# Mutations in an antibody Fv against an arsenic resistance transcriptional regulator

An arginine projects from a helix of the arsenic resistance transcriptional regulator of Gammaproteobacteria and pairs with a glutamate on the light chain of the starting antibody Fv. A lysine, a histidine and another arginine lie nearby, while the heavy chain reaches across to a more hydrophobic surface that includes a strand of the target. Every structure and binding outcome here is computed, and none comes from measurement.

Target sequence: MSDALNPAELFKALADETRSRIALLVTREGELCVCELTAALGQSQPKISRHLALLRSCGLLADRRQGQWIYYRLHPQLSPWVTTLLQDTLEANSSWLQADLQRLQTMADRPVRCC

Starting Fv: VH: EVQLVESGGGLVQPGGSLRLSCAASGFTFSDFNMNWVRQAPGKGLEWVGEILSGSFFYTTHYAESVKGRFTISRDDSKNSLYLQMNSLKTEDTAVYYCAREPFAELPYDDPSSREFPWGQGTTVTVSS VL: DIVMTQTPLSLSVTPGQPASISCKSSQSLEIDPDLHQLNWVLQKPGQSPQRLIYEATNRDSGVPDRFSGSGSGTDFTLKISRVEAEDVGVYYCMQDDTHLTFGQGTKLEIK

Co-folded model of the target and the binder:
């Protein structure tokens, strides 16, 4: 687990459309599980899980397990400049995520967040 | 120590039905997506279908050649995977394998979860 | 479906000599420039398939270092630096970027 994420590491992690969409969706929603991200992005579960592994290994995302569910969120030890960058990017580019959010909102089932 | 054991194969007439089972042990079965793969005599490997874990609401997907005729199910309390085959055709004659996908969501240091184990196979013969 | 095309389909090799198998996918299997969802699977005579290589280049535990995988995008290669009698069987490339699909298989025999 990385203690500090420098700008080059952050930009390398986000230099992919899928990983950028994941990061912004998690920023907007607080936390999401793999099934929600798969539905939102319309990609296969193995592909989404590999992207999540990359984001976790660089320290951008953290996971927590509750029952059978694994939820991903922005790492709680991220420097404020990273969090601010993601929030500003999300605010300026909300239309970029519109289709993703529509797919997420129309999911038949979503995990219960009971904590 | 991960083991997958298929059973339920046999001889059946065209149009008949057969149910295959795959018994799993040595891992937390409920965490993993599962697949059925078949191999016709003298032929290569052909994906039949998959069932995802409960984390993905047990979603199933099927090869076009079996869609509408085959149904995959699982019982996590019995560590068991099933393949219900209906309206069988001679083209369905094959050895049927169950296989466990690697679990990409596991902690970084669990190498057994990156394995891709296959069962020994069970033979289905569809012949008049 | 992602179509996987293997060449050659049959290979007869003198023990100790190298062997090379090519696999082409109908779509890119790239997740990241150094991460591809391409596997090599061996089925020895009378046995179940077993994976040898995952993510195009990584050997599974217990796989000898004479096996190596390479490639990117849509073009992948499995090499055996010195073929041994125990290497006989059918080799498949397999993608797991979506649901599993397999190449036609390459039968390796000893001359």
């Amino acid at each position: 687990m990385s203690d500090a994420l420098n700008p080059a590491e952050l930009f390398k992690a986000l230099a992919d459309e899928t990983r950028s969409r994941i990061a912004l969706l998690v920023t907007r929603e607080g936390e999401l599980c793999v099934c929600e991200l798969t539905a939102a992005l319309g990609q296969s579960q193995p592909k989404i899980s590999r992207h999540l592994a990359l984001l976790r290994s660089c320290g951008l995302l953290a996971d927590r397990r509750q029952g059978q569910w694994i939820y991903y969120r922005l790492h709680p030890q991220l420097s404020p400049w990273v969090t601010t960058l993601l929030q500003d990017t999300l605010e300026a580019n909300s239309s970029w995520l519109q289709a993703d959010l529509q797919r997420l909102q129309t999911m038949a089932d979503r995990p219960v967040r009971c904590c | 120590e991960v083991q997958l054991v298929e059973s339920g194969g046999g001889l059946v007439q065209p149009g008949g039905s057969l149910r295959l089972s795959c018994a799993a042990s040595g891992f937390t079965f409920s965490d993993f997506n599962m697949n059925w793969v078949r191999q016709a005599p003298g032929k290569g490997l052909e994906w039949v279908g998959e069932i995802l874990s409960g984390s993905f609401f047990y979603t199933t997907h099927y090869a076009e050649s079996v869609k509408g005729r085959f149904t995959i199910s699982r019982d996590d309390s019995k560590n068991s995977l099933y393949l219900q085959m209906n309206s069988l055709k001679t083209e369905d004659t094959a050895v049927y394998y169950c296989a466990r996908e690697p679990f990409a969501e596991l902690p970084y240091d669990d190498p057994s979860s990156r394995e891709f184990p296959w069962g020994q196979g069970t033979t289905v013969t569809v012949s008049s | 479906d992602i179509v996987m095309t293997q060449t050659p389909l049959s290979l007869s090799v003198t023990p100790g000599q190298p062997a090379s198998i090519s696999c082409k996918s109908s779509q890119s299997l790239e997740i990241d420039p150094d991460l591809h969802q391409l596997n090599w699977v061996l089925q020895k005579p009378g046995q179940s398939p077993q994976r040898l290589i995952y993510e195009a280049t990584n050997r599974d535990s217990g796989v000898p270092d004479r096996f190596s995988g390479s490639g990117s995008g849509t073009d992948f290669t499995l090499k055996i630096s010195r073929v041994e009698a125990e290497d006989v069987g059918v080799y498949y490339c397999m993608q797991d970027d979506t649901h599993l699909t397999f190449g036609q298989g390459t039968k390796l025999e000893i001359k």

Antibody residues are marked heavy or light, and unmarked residues belong to the target. Numbering runs sequentially along each chain. Each mutant is made from, and compared with, the best design so far, called the template.

## Heavy A104T and light Q37M

Heavy Ala104 in CDR-H3 only grazes Ser49, Arg50 and Arg56, and light Gln37 in CDR-L1 makes similarly faint contact with Pro46 and Arg50. With threonine and methionine in their places, the mutant is predicted to bind better.

Heavy Thr104 lies against Arg50 and hydrogen bonds to it, light Met37 rests on Pro46 and Arg50, and heavy Phe57 gains contact with Cys35. Both new side chains probably fill loose space along the helix, although their contributions cannot be separated. Both mutations enter the template.

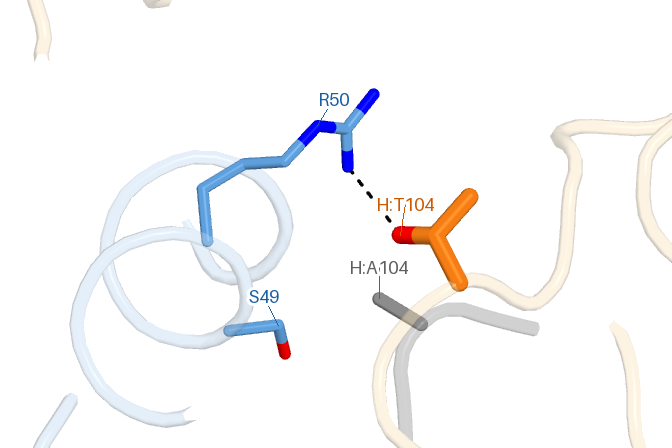
Heavy A104T beside Ser49 and Arg50, with the old side chain in gray, the new one in orange and target residues in blue. In every panel, a dashed line is a polar contact in that particular model; the description keeps to bonds found in a majority of the models.

## Heavy L52Q and light T98S

Heavy Leu52 in CDR-H2 has no consistent partner on the target, and light Thr98 in CDR-L3 just brushes Ser44. Changing them to glutamine and serine leaves predicted binding about the same.

Heavy Gln52 makes marginal contact with Gln45, light Ser98 stays near Ser44, and heavy Phe57 loses Cys35. Both positions appear peripheral, and the template is retained.

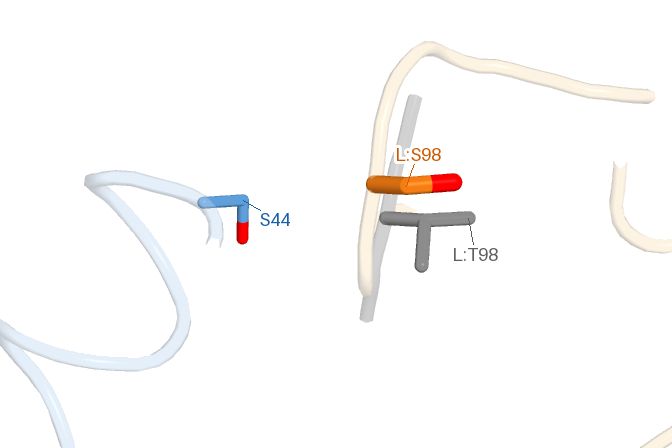
Light T98S next to Ser44.

## Heavy G54F and light D97W

Aromatic residues replace heavy Gly54, which skims Gln68 and Trp69, and light Asp97, which lies against Lys47, forms a salt bridge with it and makes a backbone hydrogen bond to Ser44. The mutant is predicted to bind worse and is set aside.

Heavy Phe54 settles against Gln68 and Trp69. Light Trp97 keeps the backbone bond and still touches Lys47, but cannot pair with its charge. Heavy Glu105 also loses Ser49, and light Ile31 loses a backbone bond to Arg19. The missing salt bridge may outweigh the added aromatic contact, though neither mutation is tested alone.

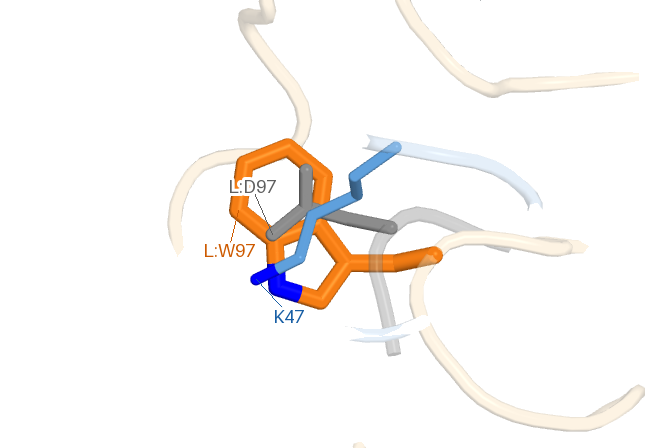
Light D97W next to Lys47.

## Heavy S55Y and light M37Q

Heavy Ser55 in CDR-H2, which hydrogen bonds to the Gln68 backbone, becomes tyrosine. Light Met37, which covers Pro46 and Arg50, returns to glutamine. This pair is predicted to bind far worse, so neither mutation is kept.

Heavy Tyr55 leans on Gln68 and Trp69 without the serine's hydrogen bond, and light Gln37 scarcely reaches Pro46 and Lys47. A salt bridge from light Asp96 to Arg50 disappears, as does the contact of heavy Phe57 with Cys35. The hold of both chains seems to loosen at once.

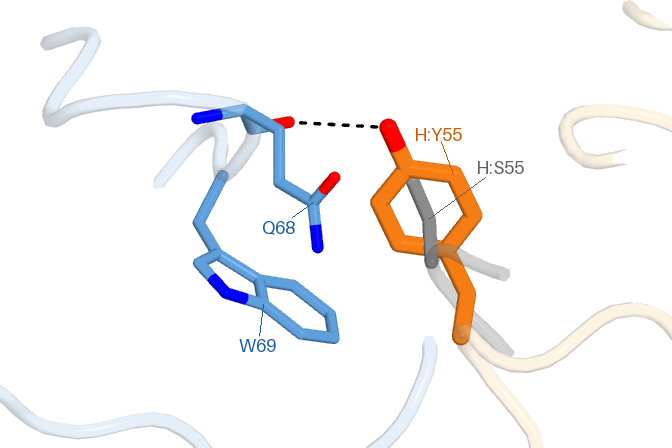
Heavy S55Y with Gln68 and Trp69.

## Heavy S55V and light M37K

Valine now replaces heavy Ser55 at the Gln68 backbone, and lysine replaces light Met37 over Pro46 and Arg50. The resulting Fv is predicted to bind far worse, and the template stands.

The complex cannot be modelled reliably, so there are no new contacts to interpret. On chemical grounds, valine lacks the hydroxyl for the hydrogen bond, and lysine brings positive charge close to Lys47 and Arg50. Either could contribute.

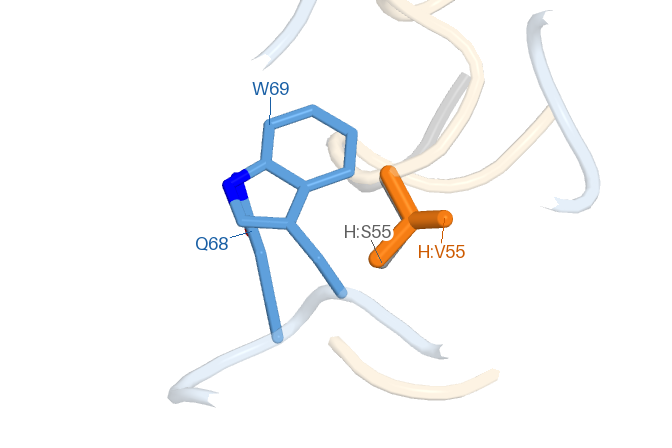
Heavy S55V, laid onto the template's pose, with Gln68 and Trp69.

## Light L35D and light T98Q

Light Leu35 in CDR-L1 sits against Arg50 and Leu54, while light Thr98 is at the fringe of Ser44. With aspartate and glutamine at these positions, the mutant is predicted to bind about as well as the template and is not adopted.

Light Asp35 gives up Leu54 but forms a salt bridge with Arg50, and light Gln98 remains marginal. Heavy Glu105 adds contacts with Arg56 and Ile70. A charge pair appears to replace a hydrophobic contact at roughly even value.

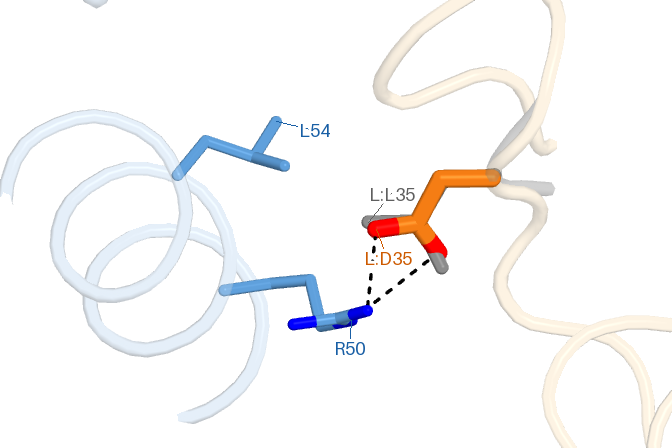
Light L35D with Arg50 and Leu54.

## Heavy E105P and light D32L

Proline replaces heavy Glu105, which contacts Val34 and Ser49 and hydrogen bonds to Tyr72. Leucine replaces light Asp32, which touches Leu54 and forms a salt bridge with Arg19. Predicted binding is far worse, and both mutations are dropped.

Heavy Pro105 retains only Ser49. Light Leu32 lies against Arg19 and Leu54 with no charge to offer, and the backbone bond from light Ile31 to Arg19 is lost. The missing polar interactions are a likely cause, and proline may also constrain CDR-H3 unfavorably.

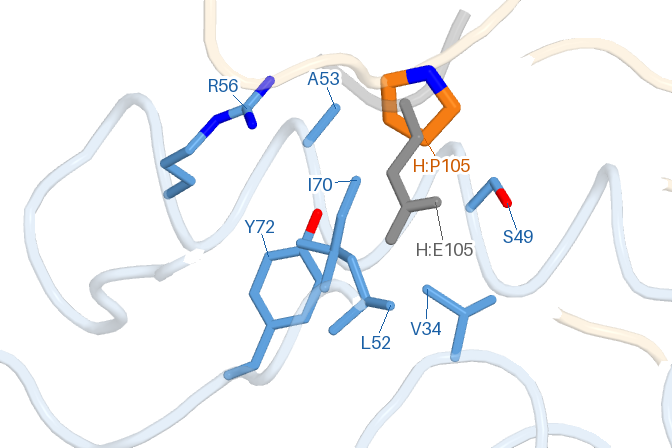
Heavy E105P among target residues including Val34, Ser49, Ile70 and Tyr72.

## Heavy F56W and heavy L106V

Heavy Phe56, nestled against Val34, Cys35 and Gln45, grows to tryptophan. Heavy Leu106, which spans Arg56, Asp63 and Ile70, shrinks to valine. The mutant is predicted to bind worse, leaving the template in place.

Heavy Trp56 keeps the same partners and adds Thr38, whereas heavy Val106 no longer reaches Arg56. Light Asp97 also loses its close fit against Lys47. The shorter reach of valine may be responsible, or the larger ring may fit less comfortably despite its added contact.

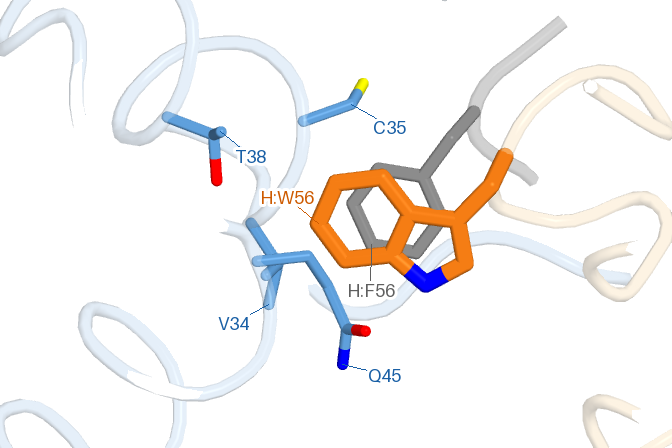
Heavy F56W with Val34, Cys35, Thr38 and Gln45.

## Light I31Y and light E55Q

Light Ile31 lies across Lys47, Arg50 and His51 and makes a backbone hydrogen bond to Arg19. Light Glu55 in CDR-L2 forms a salt bridge with Arg50. Substituting tyrosine and glutamine gives a mutant that is predicted to bind far worse, and it is discarded.

Its placement on the target is uncertain. Plausibly, removing a countercharge for Arg50 while adding a bulky ring beside it disrupts the fit to the helix.

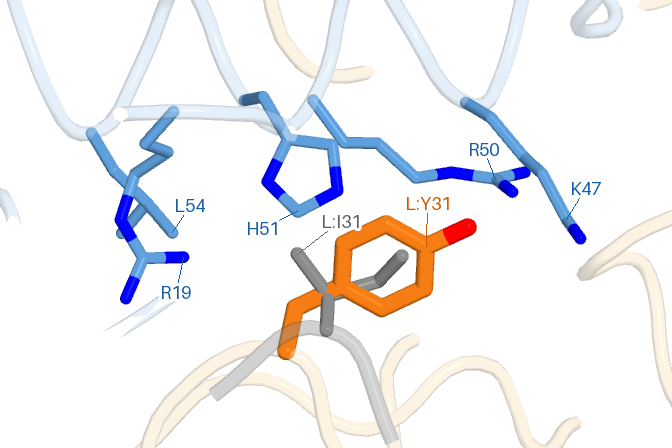
Light I31Y with Arg19, Lys47, Arg50, His51 and Leu54.

## Heavy T104L and light L35E

Leucine replaces heavy Thr104, a hydrogen bond partner of Arg50, and glutamate replaces light Leu35, which touches Arg50 and Leu54. Little changes in predicted binding, and the template carries on.

Heavy Leu104 loses the hydrogen bond but spreads over Pro46, Ser49 and Arg50. Light Glu35 trades its nonpolar contacts for a salt bridge with Arg50. The exchanges may offset each other, since arginine offers both a charged tip and a hydrocarbon stem.

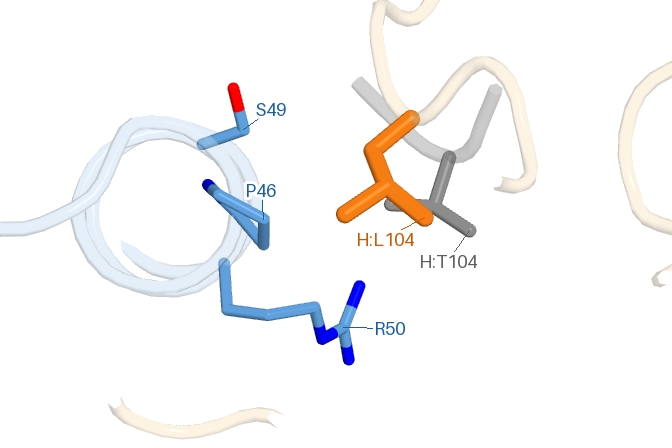
Heavy T104L with Pro46, Ser49 and Arg50.

## Heavy G54T and light I31Y

Heavy Gly54, at the edge of Gln68 and Trp69, becomes threonine. Light Ile31, with its contacts to Arg19, Lys47, Arg50 and His51, becomes tyrosine. This combination is predicted to bind far worse and is not kept.

Heavy Thr54 adds no firm contact. Light Tyr31 hydrogen bonds to Lys47 and still meets His51, but loses Arg50 and the backbone bond to Arg19. Because light Glu55 is intact here, the tyrosine itself may fit poorly, although losing the flexibility of heavy Gly54 could also matter.

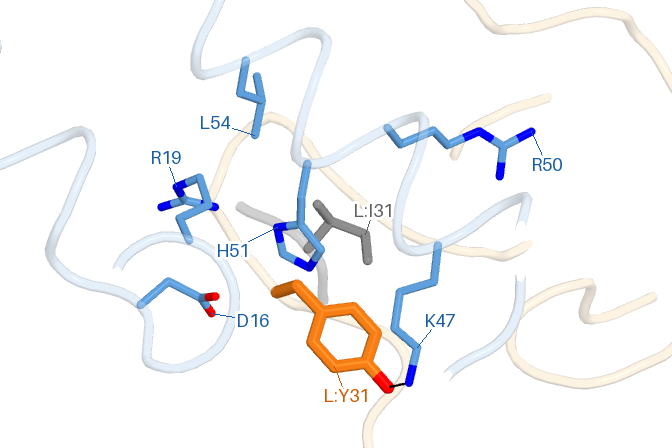
Light I31Y with Asp16, Arg19, Lys47, Arg50, His51 and Leu54.

## Heavy F32Y and light D97E

Heavy Phe32 in CDR-H1, which has no lasting target contact, gains a hydroxyl as tyrosine. Light Asp97, the partner of Ser44 and Lys47, lengthens to glutamate. The mutant is predicted to bind better and becomes the template.

Heavy Tyr32 still has no stable partner, and light Glu97 preserves the interactions of aspartate. The differences appear in CDR-H3, where heavy Thr104 gains a hydrogen bond to Gln45, and heavy Glu105 gains Ile70 and a backbone bond to Tyr72 while losing Ser49. A small resettling of the interface is possible, but the mutated residues' own contacts do not explain the gain.

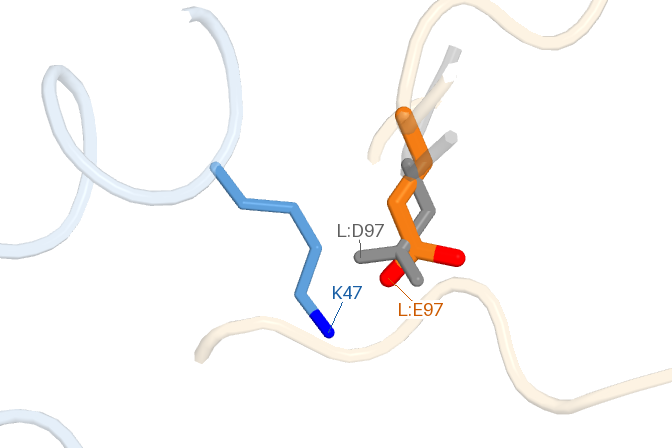
Light D97E next to Lys47.

## Heavy L52Q and light T98S on the updated template

Glutamine and serine again replace heavy Leu52, still without a regular partner, and light Thr98, which now skims Ser44 and Pro46. The mutant is predicted to bind neither better nor worse and is not carried forward.

Heavy Gln52 hydrogen bonds to Gln45, but heavy Thr104 loses its bond to that residue, suggesting that one partner simply replaces another. Light Ser98 stays peripheral, and light Leu35 loses Arg50.

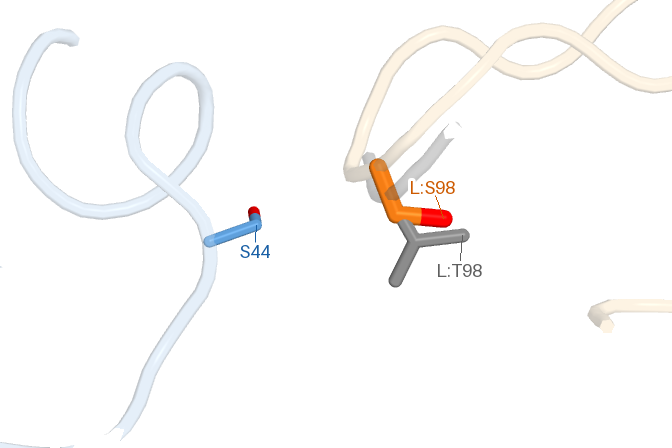
Light T98S beside Ser44.

## Heavy L52Q and heavy Y108E

Glutamine at the noncontacting heavy Leu52 is now paired with glutamate at heavy Tyr108, which lightly touches Arg50. Predicted binding is essentially level, so the template is unchanged.

Heavy Glu108 forms no stable contact, heavy Gln52 only grazes Gln45, and heavy Thr104 loses its bond there. Hydrogen bonds appear from heavy Gly54 to Gln68 and from heavy Glu105 to Ser49. Merely placing an acid near Arg50 is apparently insufficient to create a salt bridge.

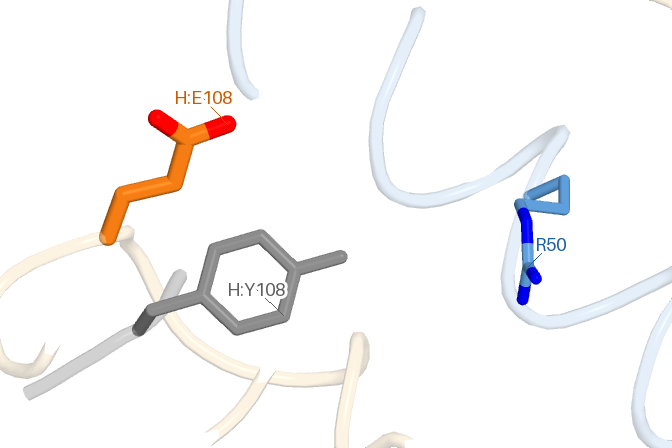
Heavy Y108E with Arg50.

## Heavy L106D and light I31Y

In this template heavy Leu106 rests on Asp63 and Ile70, and light Ile31 on Lys47, Arg50 and His51. With aspartate and tyrosine in their places, the Fv is predicted to bind worse, and neither mutation is retained.

Heavy Asp106 makes a backbone hydrogen bond to Arg56 but leaves Asp63 and Ile70, and neighboring CDR-H3 contacts with Gln45, Ile70 and Arg56 are lost. Repulsion from Asp63 may contribute. Light Tyr31 keeps the isoleucine's partners and adds Leu54, so lost contacts at that position cannot explain every result with tyrosine.

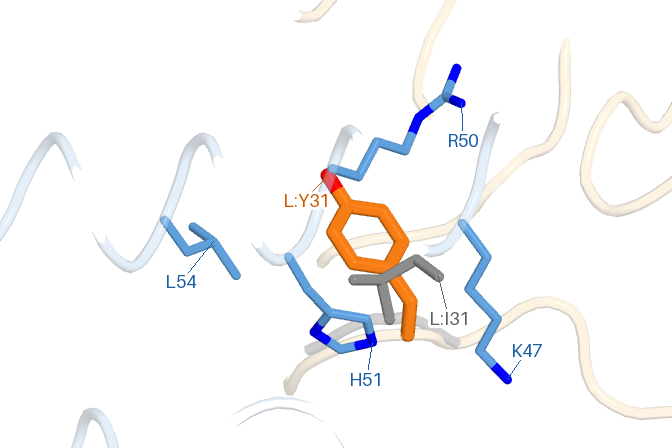
Light I31Y with Lys47, Arg50, His51 and Leu54.

## The design with heavy F32Y and A104T, and light Q37M and D97E

The best design overall carries these four mutations. It is predicted to bind far better than the starting Fv, and its interface is modelled with confidence.

Final Fv: VH: EVQLVESGGGLVQPGGSLRLSCAASGFTFSDYNMNWVRQAPGKGLEWVGEILSGSFFYTTHYAESVKGRFTISRDDSKNSLYLQMNSLKTEDTAVYYCAREPFTELPYDDPSSREFPWGQGTTVTVSS VL: DIVMTQTPLSLSVTPGQPASISCKSSQSLEIDPDLHMLNWVLQKPGQSPQRLIYEATNRDSGVPDRFSGSGSGTDFTLKISRVEAEDVGVYYCMQDETHLTFGQGTKLEIK

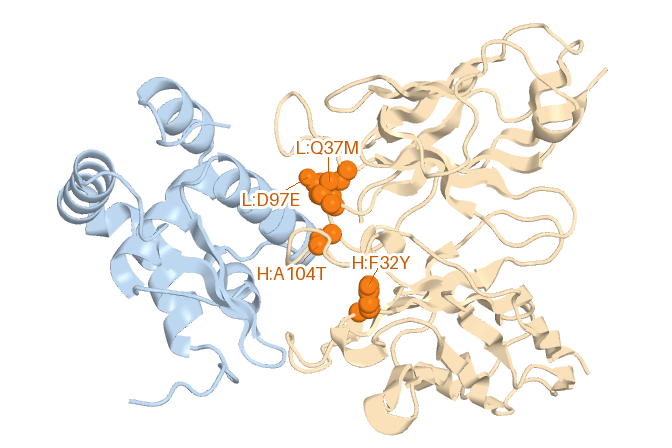
The whole final complex, with the target in pale blue, the Fv in pale orange and side chains that differ from the start as orange spheres.

## What the target wants from a binder

The predictions favor acids that meet the target's basic residues directly: light Asp32 at Arg19, light Glu55 at Arg50 and light Glu97 at Lys47. Heavy Asp31 pairs likewise with Arg65, although it is never varied. Along the helix, the favored side chains are nonaromatic and close fitting, with light Ile31, light Met37 and heavy Thr104 around Gln45 to His51. Leucine at heavy 104 and an acid at light 35 are tolerated in the combinations tried, as are the polar substitutions at heavy 52, heavy 108 and light 98.

On the adjoining surface, the favored design places heavy Phe56 and Phe57 around Cys35, heavy Ser55 at the Gln68 backbone, and heavy Phe103, Glu105 and Leu106 around Ile70.

Because the mutations come in pairs, cautions about single positions remain inferences. The predictions disfavor designs that remove the light chain's paired acids, put tyrosine at light 31, or replace light Met37 with glutamine or lysine. They also disfavor larger side chains at heavy 54 to 56, proline at heavy 105, and a shorter or acidic residue at heavy 106.